The target is a DUF4440 domain-containing protein from Cyclobacteriaceae.

Target sequence (residues cited without a prefix): MKIFISLLFFFFTASQAYSQSVLPANDVKKAVNKLFEVMESGDRETLSRLLSEDLSYGHSSGLIQSKEAFVDEIIKREPIHLKNIKGREQTVSIVANTAIVRHIFVADGVMPNGEIVPVRIGNCMVWINKEGAWQLLVRQAFKLN

Starting antibody Fv (heavy chain H:, light chain L:, each numbered sequentially): VH: QVQLVQSGAEVKKPGSSVKVSCKASGGTFKYLLISWVRQAPGQGLEWMGWIIALLRKSNYAQKFQGRVIITADESSNTAYMELNSLKSEDTAVYYCAKDIYLLIPLDSPDYFDILDIWGQGTMVTVSS VL: DIVLTQTPLSLPVSLGDQASISCRSSQSLLHSNGNTYLHWYLQKPGQSPKLLIYKVSKRASGVPDRFSGSGSGTDFTLKISRVEAEDLGVYFCSQSVQEGTLTFGAGTKLELK

Modelled complex:
Amino acid sequence: MKIFISLLFFFFTASQAYSQSVLPANDVKKAVNKLFEVMESGDRETLSRLLSEDLSYGHSSGLIQSKEAFVDEIIKREPIHLKNIKGREQTVSIVANTAIVRHIFVADGVMPNGEIVPVRIGNCMVWINKEGAWQLLVRQAFKLN
Amino acid sequence: QVQLVQSGAEVKKPGSSVKVSCKASGGTFKYLLISWVRQAPGQGLEWMGWIIALLRKSNYAQKFQGRVIITADESSNTAYMELNSLKSEDTAVYYCAKDIYLLIPLDSPDYFDILDIWGQGTMVTVSS
Amino acid sequence: DIVLTQTPLSLPVSLGDQASISCRSSQSLLHSNGNTYLHWYLQKPGQSPKLLIYKVSKRASGVPDRFSGSGSGTDFTLKISRVEAEDLGVYFCSQSVQEGTLTFGAGTKLELK
């Protein structure tokens, strides 16, 4: 009787741990992909739902933007319009309600004069889960060698 | 279309200072990289430095380090170049010019001075 | 500093001629990002300089296709297929391979014979 109860408790505990690590990571990946889609399309409503009110959006230039400034940049397509955004070599690490996403951010930067400038930078994102929805809290880009 | 309009000609004595203005229109000033370039009479072009107003970041050519101050005023969309301790060899036309990128690519490492729009130039004459 | 040497310093032409101006750099202008940062400007008499060509071969907005740039590493050429009166002036090459190191050649004066 005790041995069977201990085994059932162990399987239940292992199942919960597996579920917490796999399903949240897939949801974070979906949120990242959705962010990239709306950064290209400029859907203000969807973009705003993906972003924490406390967003800190850091660029490799050293500029740090609030949520409002970042949203305005995306909607106005200024300083550039990003197309074909991808996160290469992406990793996701989940700690409680927080996700750390790292990837090589790759995109086509479309200048106002029509010139395509390739973008390739290191990227670190911190996502938070609020009531089942993942929101971007921090993004920091950095130059690659 | 961005346009750059500079202040008028100036005549200065040796040892004094000059402050040339460069007013931008037709773009978002804070995202521009504005360079200053001078040309002595009958001579070539000499880069002096640049400013990015949004980043409050300036860079100066080594020759002018300590004598030139480049600033920006976002409220008036105006960049300034101040050159101190003037000598007769500082007699030149002073140009402002913007980088070909209307806005600095905020995640791009390419701040490589390619100057597509130039101001009309400001003649500064230094004579005793 | 990277030194740019232009040849010739004066280029007399007739209208309709082909013109070729050389720029040689003291160091490679190839950046590790794969771009080459060599540019060409035209300064017409009494005017500000105007960008013609950037990154070796890219024409600036509004520049006619009779202007072409070529070269690599340290050796670069600007060509004008058929010189027109509006093309007369001083041509400067320029390099910006490293941030904050912008330099210019001494210029080539394109003038009528």

All structures and effects described here are computed from models of the binding interface, not measured.

## Variant 1

The variant with H:Y101R, H:D107N and L:K58L shows much poorer predicted binding. It cannot be placed reliably, so only the old contacts offer clues. H:Y101 lies against M111 and V117, H:D107 forms a salt bridge with R139, and L:K58 grazes E115. Asparagine lacks the charge for that bridge, one plausible cost. The starting Fv remains the working design.

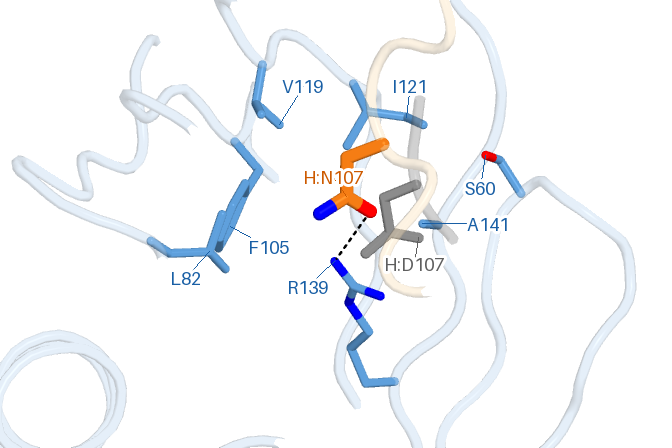
H:D107N near S60, I121 and R139, with the old side chain gray, the new one orange and target residues blue, as in all close-ups. In every panel, a dashed line is a polar contact in that particular model; some don't hold up in repeat predictions, and the text doesn't count them.

## Variant 2

As a result of H:L55Y and H:L102I, predicted affinity decreases. The original leucines rest on L63 and P112, respectively. A larger ring or an earlier branch point may fit poorly, but the modelled complex is too uncertain to tell. Neither edit is kept.

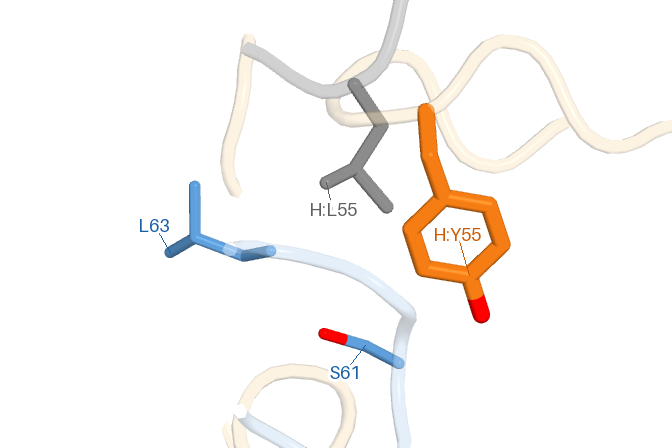
H:L55Y beside S61 and L63.

## Variant 3

Together, H:L54I, H:I100V and H:L103G presumably make the binder superior to the working design in the model. H:I54 preserves the hydrophobic contact with L63, and H:V100 brushes M111. Glycine gives up H:L103's contacts with E78 and P79, while H:I104 newly settles against M111. Its flexibility may let the CDR-H3 loop reseat, though no edit is tested alone. All three enter the working design.

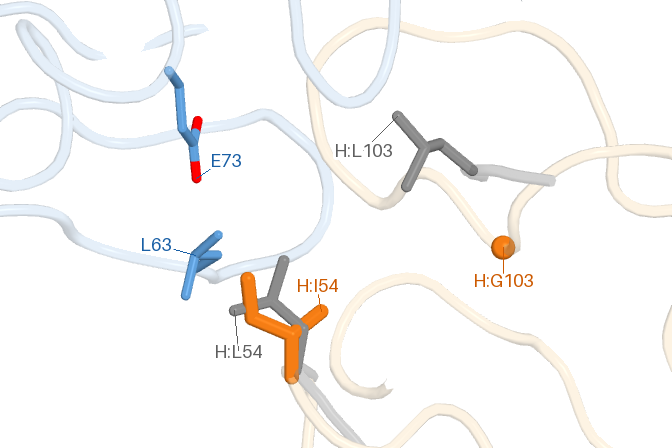
H:L103G and H:L54I with L63 and E73, the old binder superimposed on the new pose.

## Variant 4

If H:I54F, H:P105Q and L:K55R are introduced, the predicted verdict is severe impairment. H:F54 still meets L63, and L:R55 retains the salt bridge to E115. H:Q105 loses proline's light touch on S61, and nearby loop contacts with M111, P112 and E115 disappear. Proline restricts the backbone, so removing it may unsettle its neighbours. The edits are dropped.

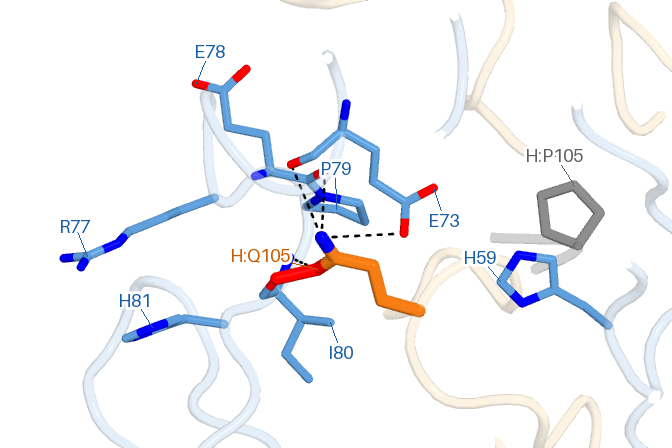
H:P105Q near H59, P79 and I80, the old binder superimposed on the new pose.

## Variant 5

Judged against the working design, the variant with H:L106T, H:D107E and H:S108T has a looser predicted hold. H:L106 nestles among H59, L63 and P79, whereas the smaller, polar threonine only skims S60. H:E107 keeps the R139 bridge but trades S60 and I121 for H59, F105 and V119. H:108 stays unengaged. Preserving the charge does not suffice here, and the variant is set aside.

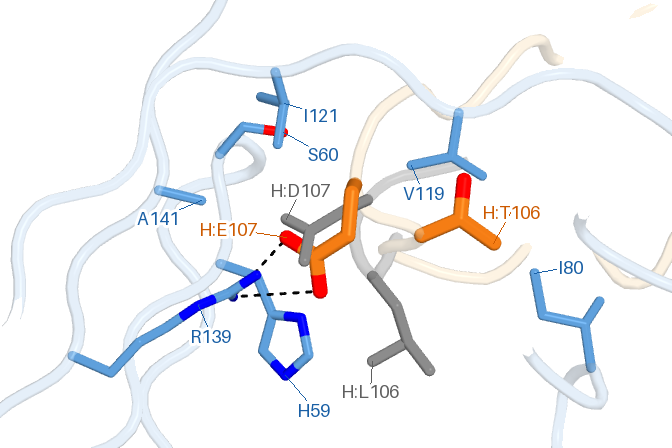
H:D107E and H:L106T near H59, S60, I121 and R139.

## Variant 6

With H:Y101F, H:D107P and L:Y54K, the binder is predicted to be far looser. No dependable pose emerges. Phenylalanine lacks the hydroxyl that H:Y101 can offer E115, and proline cannot pair with R139. The effect of lysine at framework position L:54, beside E115, is unclear. Nothing carries forward.

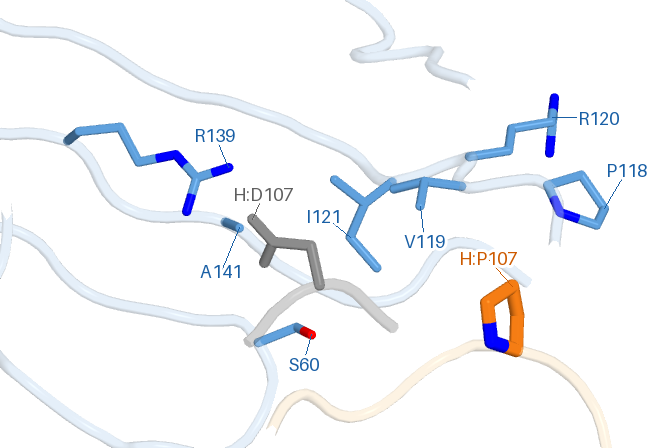
H:D107P near S60, I121 and R139, the variant superimposed on the earlier design's pose.

## Variant 7

The H:I54N, H:D107N and H:S108L variant shows much poorer computed binding. Its placement is again uncertain. The edits put a polar group where isoleucine meets L63, neutralize the partner of R139 and enlarge an unengaged serine. The first two seem the likelier costs. The working design stands.

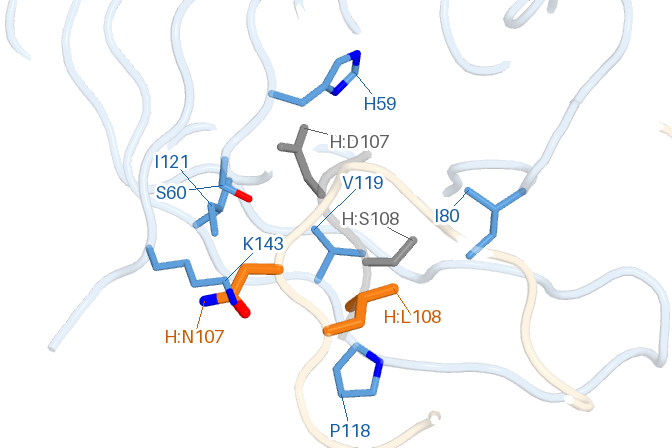
H:D107N and H:S108L near H59, S60 and I121, the variant superimposed on the earlier design's pose.

## Variant 8

As a result of H:Y101I, H:P105R and H:L106F, modelled affinity falls. H:I101 loses tyrosine's contacts with M111, E115 and V117. H:F106 meets L82 instead of H59, L63 and P79, suggesting that shape matters as well as hydrophobicity. A new backbone hydrogen bond between H:R105 and H59 apparently cannot compensate, and the edits are discarded.

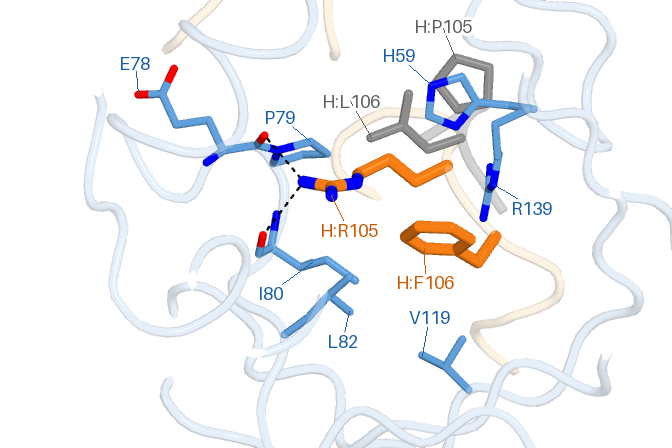
H:L106F and H:P105R near H59, P79 and L82, the old binder superimposed on the new pose.

## Variant 9

H:I54T, H:L106V and H:S108Y presumably leave the binder far inferior to the working design in predicted binding. H:T54 hardly reaches L63, and the shorter H:V106 leaves leucine's site for I80. H:Y108 gains V117, and other loop residues pick up H59 and P79, but these additions seem not to replace the hydrophobic fit around L63. None is retained.

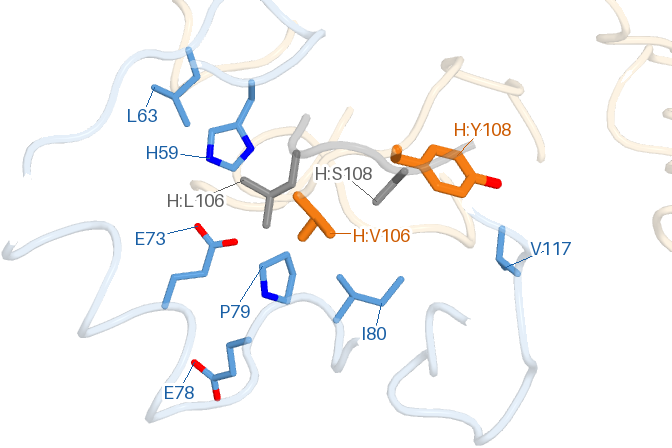
H:L106V and H:S108Y with H59, L63, I80 and V117.

## Variant 10

If H:Y31W and H:L106W are introduced, the computed verdict is impairment. In CDR-H1, H:W31 keeps tyrosine's contacts with E73, E78 and P79 and adds L63, but loses the hydrogen bond to E73. H:W106 finds no lasting partner. The binder shifts, and H:D107 releases S60 and R139, perhaps because the extra bulk does not fit. The working design is unchanged.

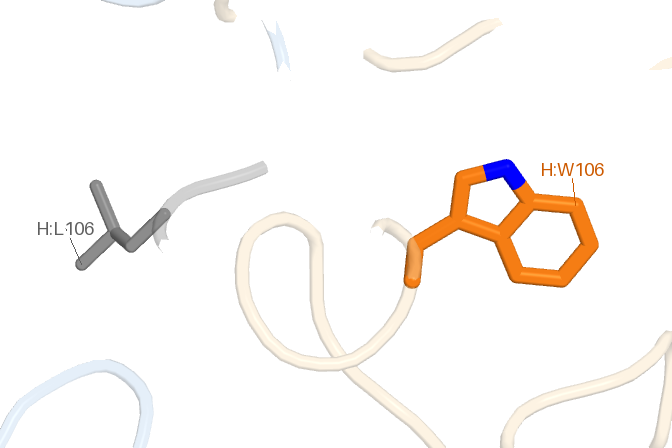
H:L106W, the old binder superimposed on the new pose, with no target residue close enough to draw.

## Variant 11

Relative to the working design, the H:I54L, H:V100G and H:Y101R variant has a weaker modelled grip. The restored H:L54 still meets L63, but H:G100 loses valine's slight contact with M111. H:R101 engages nothing consistently, although E115 offers an opposite charge. Losing tyrosine's fit against M111 and V117 probably contributes. These edits are dropped.

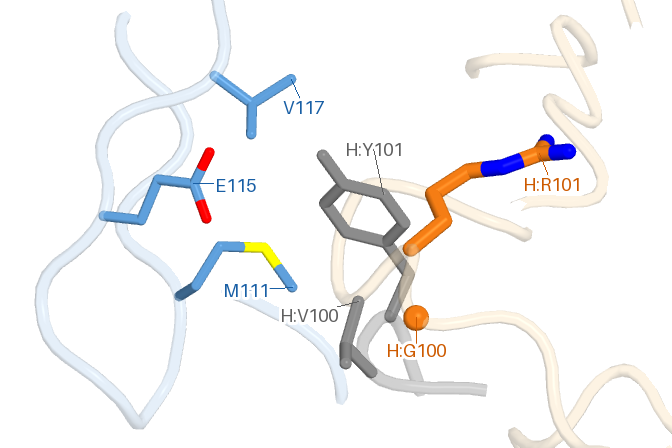
H:Y101R and H:V100G near M111, E115 and V117.

## Variant 12

With H:L102N and L:T101P, the binder is predicted to be far tighter. H:N102 only brushes P112 and N113, where leucine leaned on P112, and L:101 stays out of contact. The gains appear nearby: the backbones of H:V100 and H:Y101 hydrogen-bond to N113, and H:P105 meets I80.

These seem to outweigh the loss of H:Y101's hydrogen bond to E115, H:I104's contact with M111 and H:D107's with I121. Asparagine may permit a better loop conformation, though the light-chain proline could also act indirectly. Both edits join the working design.

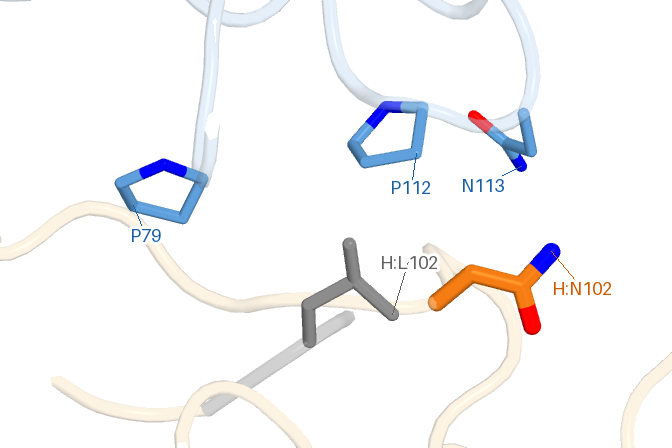
H:L102N beside P79, P112 and N113.

## Variant 13

The H:L55W, H:N102A and H:L106A variant shows much poorer predicted binding. The model gives it no reliable position. Alanine removes most of the side chain that meets H59, L63 and P79, while tryptophan may crowd H:L55's place beside S61 and L63. The share due to H:N102A is unknown. No edit is kept.

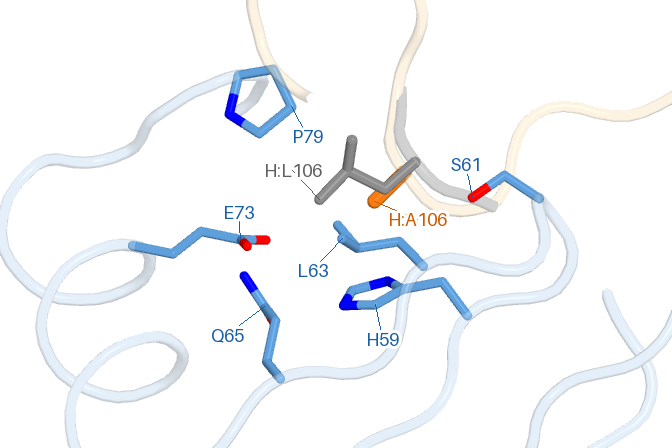
H:L106A near H59, S61, L63 and P79.

## Variant 14

As a result of H:Y101W, H:P105M and H:L106N, computed affinity drops sharply. The new contacts cannot be trusted, but the old ones suggest causes. Tryptophan enlarges the ring beside M111 and E115, methionine replaces a rigid proline resting on I80 and M111, and asparagine brings polarity to leucine's hydrophobic site. The working design stays.

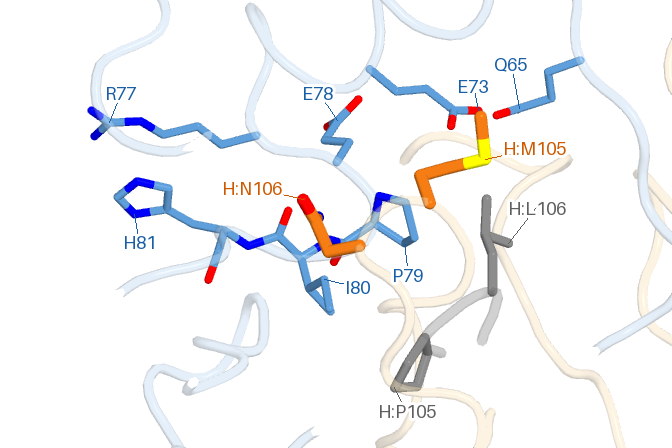
H:L106N and H:P105M near E73, P79 and I80, the variant superimposed on the earlier design's pose.

## Variant 15

H:Y31Q, H:L55V and H:Y101K presumably make the modelled binder far inferior to the working design. H:Q31 keeps P79 but loses E73 and E78. H:V55 still meets S61 and L63, and H:K101 still meets M111 and E115, though its backbone bond to N113 is gone. H:T28, H:I54 and L:Y54 also lose interactions, so the damage appears widely spread. The variant is set aside.

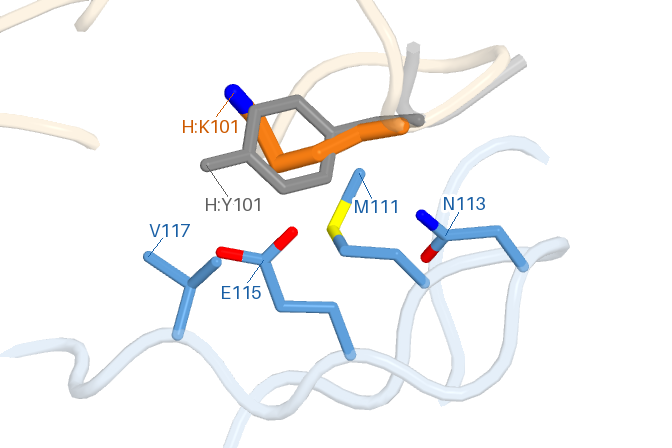
H:Y101K beside M111, N113, E115 and V117.

## Variant 16

If H:S108N, H:D110F and L:E99D are introduced, the predicted verdict is improvement. Where serine only grazed S60, H:N108 hydrogen-bonds to it and to the R120 backbone, and rests against I121. H:F110 turns an unengaged acidic position into a hydrophobic contact with M111 and V117. L:D99 makes no lasting contact, and H:P109 moves from K143 to S61. The heavy-chain edits plausibly explain the gain, and all three are carried forward.

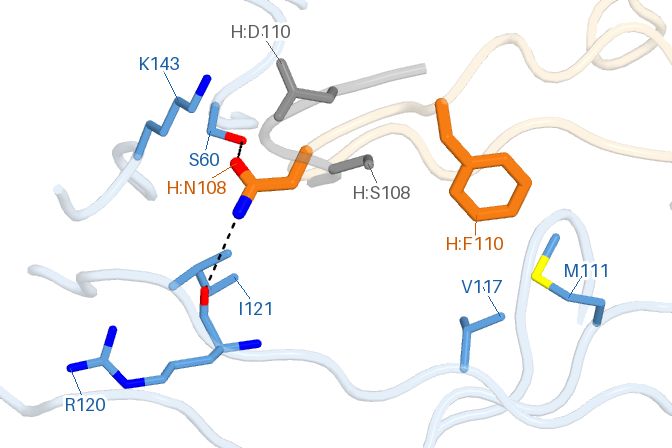
H:S108N and H:D110F with S60, M111, V117, R120 and I121.

## What the target wants

The best design combines variants 3, 12 and 16, and is predicted to bind far better than the start, with a confidently modelled interface.

Final sequence: VH: QVQLVQSGAEVKKPGSSVKVSCKASGGTFKYLLISWVRQAPGQGLEWMGWIIAILRKSNYAQKFQGRVIITADESSNTAYMELNSLKSEDTAVYYCAKDVYNGIPLDNPFYFDILDIWGQGTMVTVSS VL: DIVLTQTPLSLPVSLGDQASISCRSSQSLLHSNGNTYLHWYLQKPGQSPKLLIYKVSKRASGVPDRFSGSGSGTDFTLKISRVEAEDLGVYFCSQSVQDGPLTFGAGTKLELK

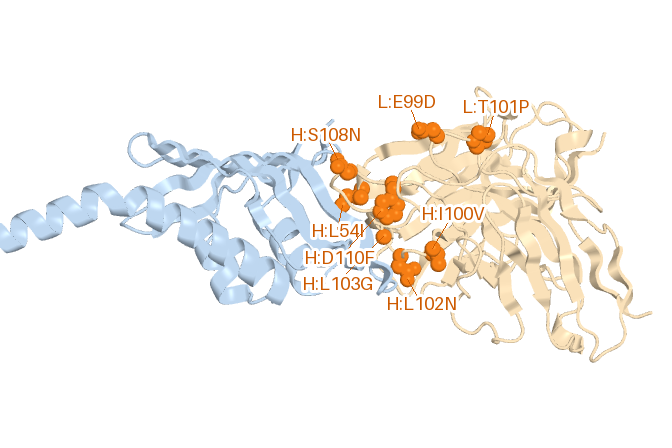
The final complex, with the target pale blue, the binder pale orange and side chains that differ from the start as orange spheres.

The predictions favor an interface carried by CDR-H3, although edits always come in groups, so individual preferences are inferences. The loop suits leucine at H:106 against H59, L63 and P79, and aspartate at H:107 opposite R139. It also suits tyrosine at H:101 and proline at H:105, both against M111. Every variant replacing any of these fares worse.

Around this core, the models favor a small amide at H:108 for S60 and R120, an aromatic ring at H:110 for M111 and V117, and backbone bonds to N113, which appear alongside H:N102 and L:P101. Medium-sized aliphatic residues at H:54 and H:55 cover L63, H:Y31 engages E73 to P79, and L:Y54 and L:K55 supply a hydrogen bond and a positive charge to E115.

The predictions argue against resizing H:106, neutralizing H:107, placing a basic residue at H:101, or putting polar or bulky side chains at H:54 and H:55.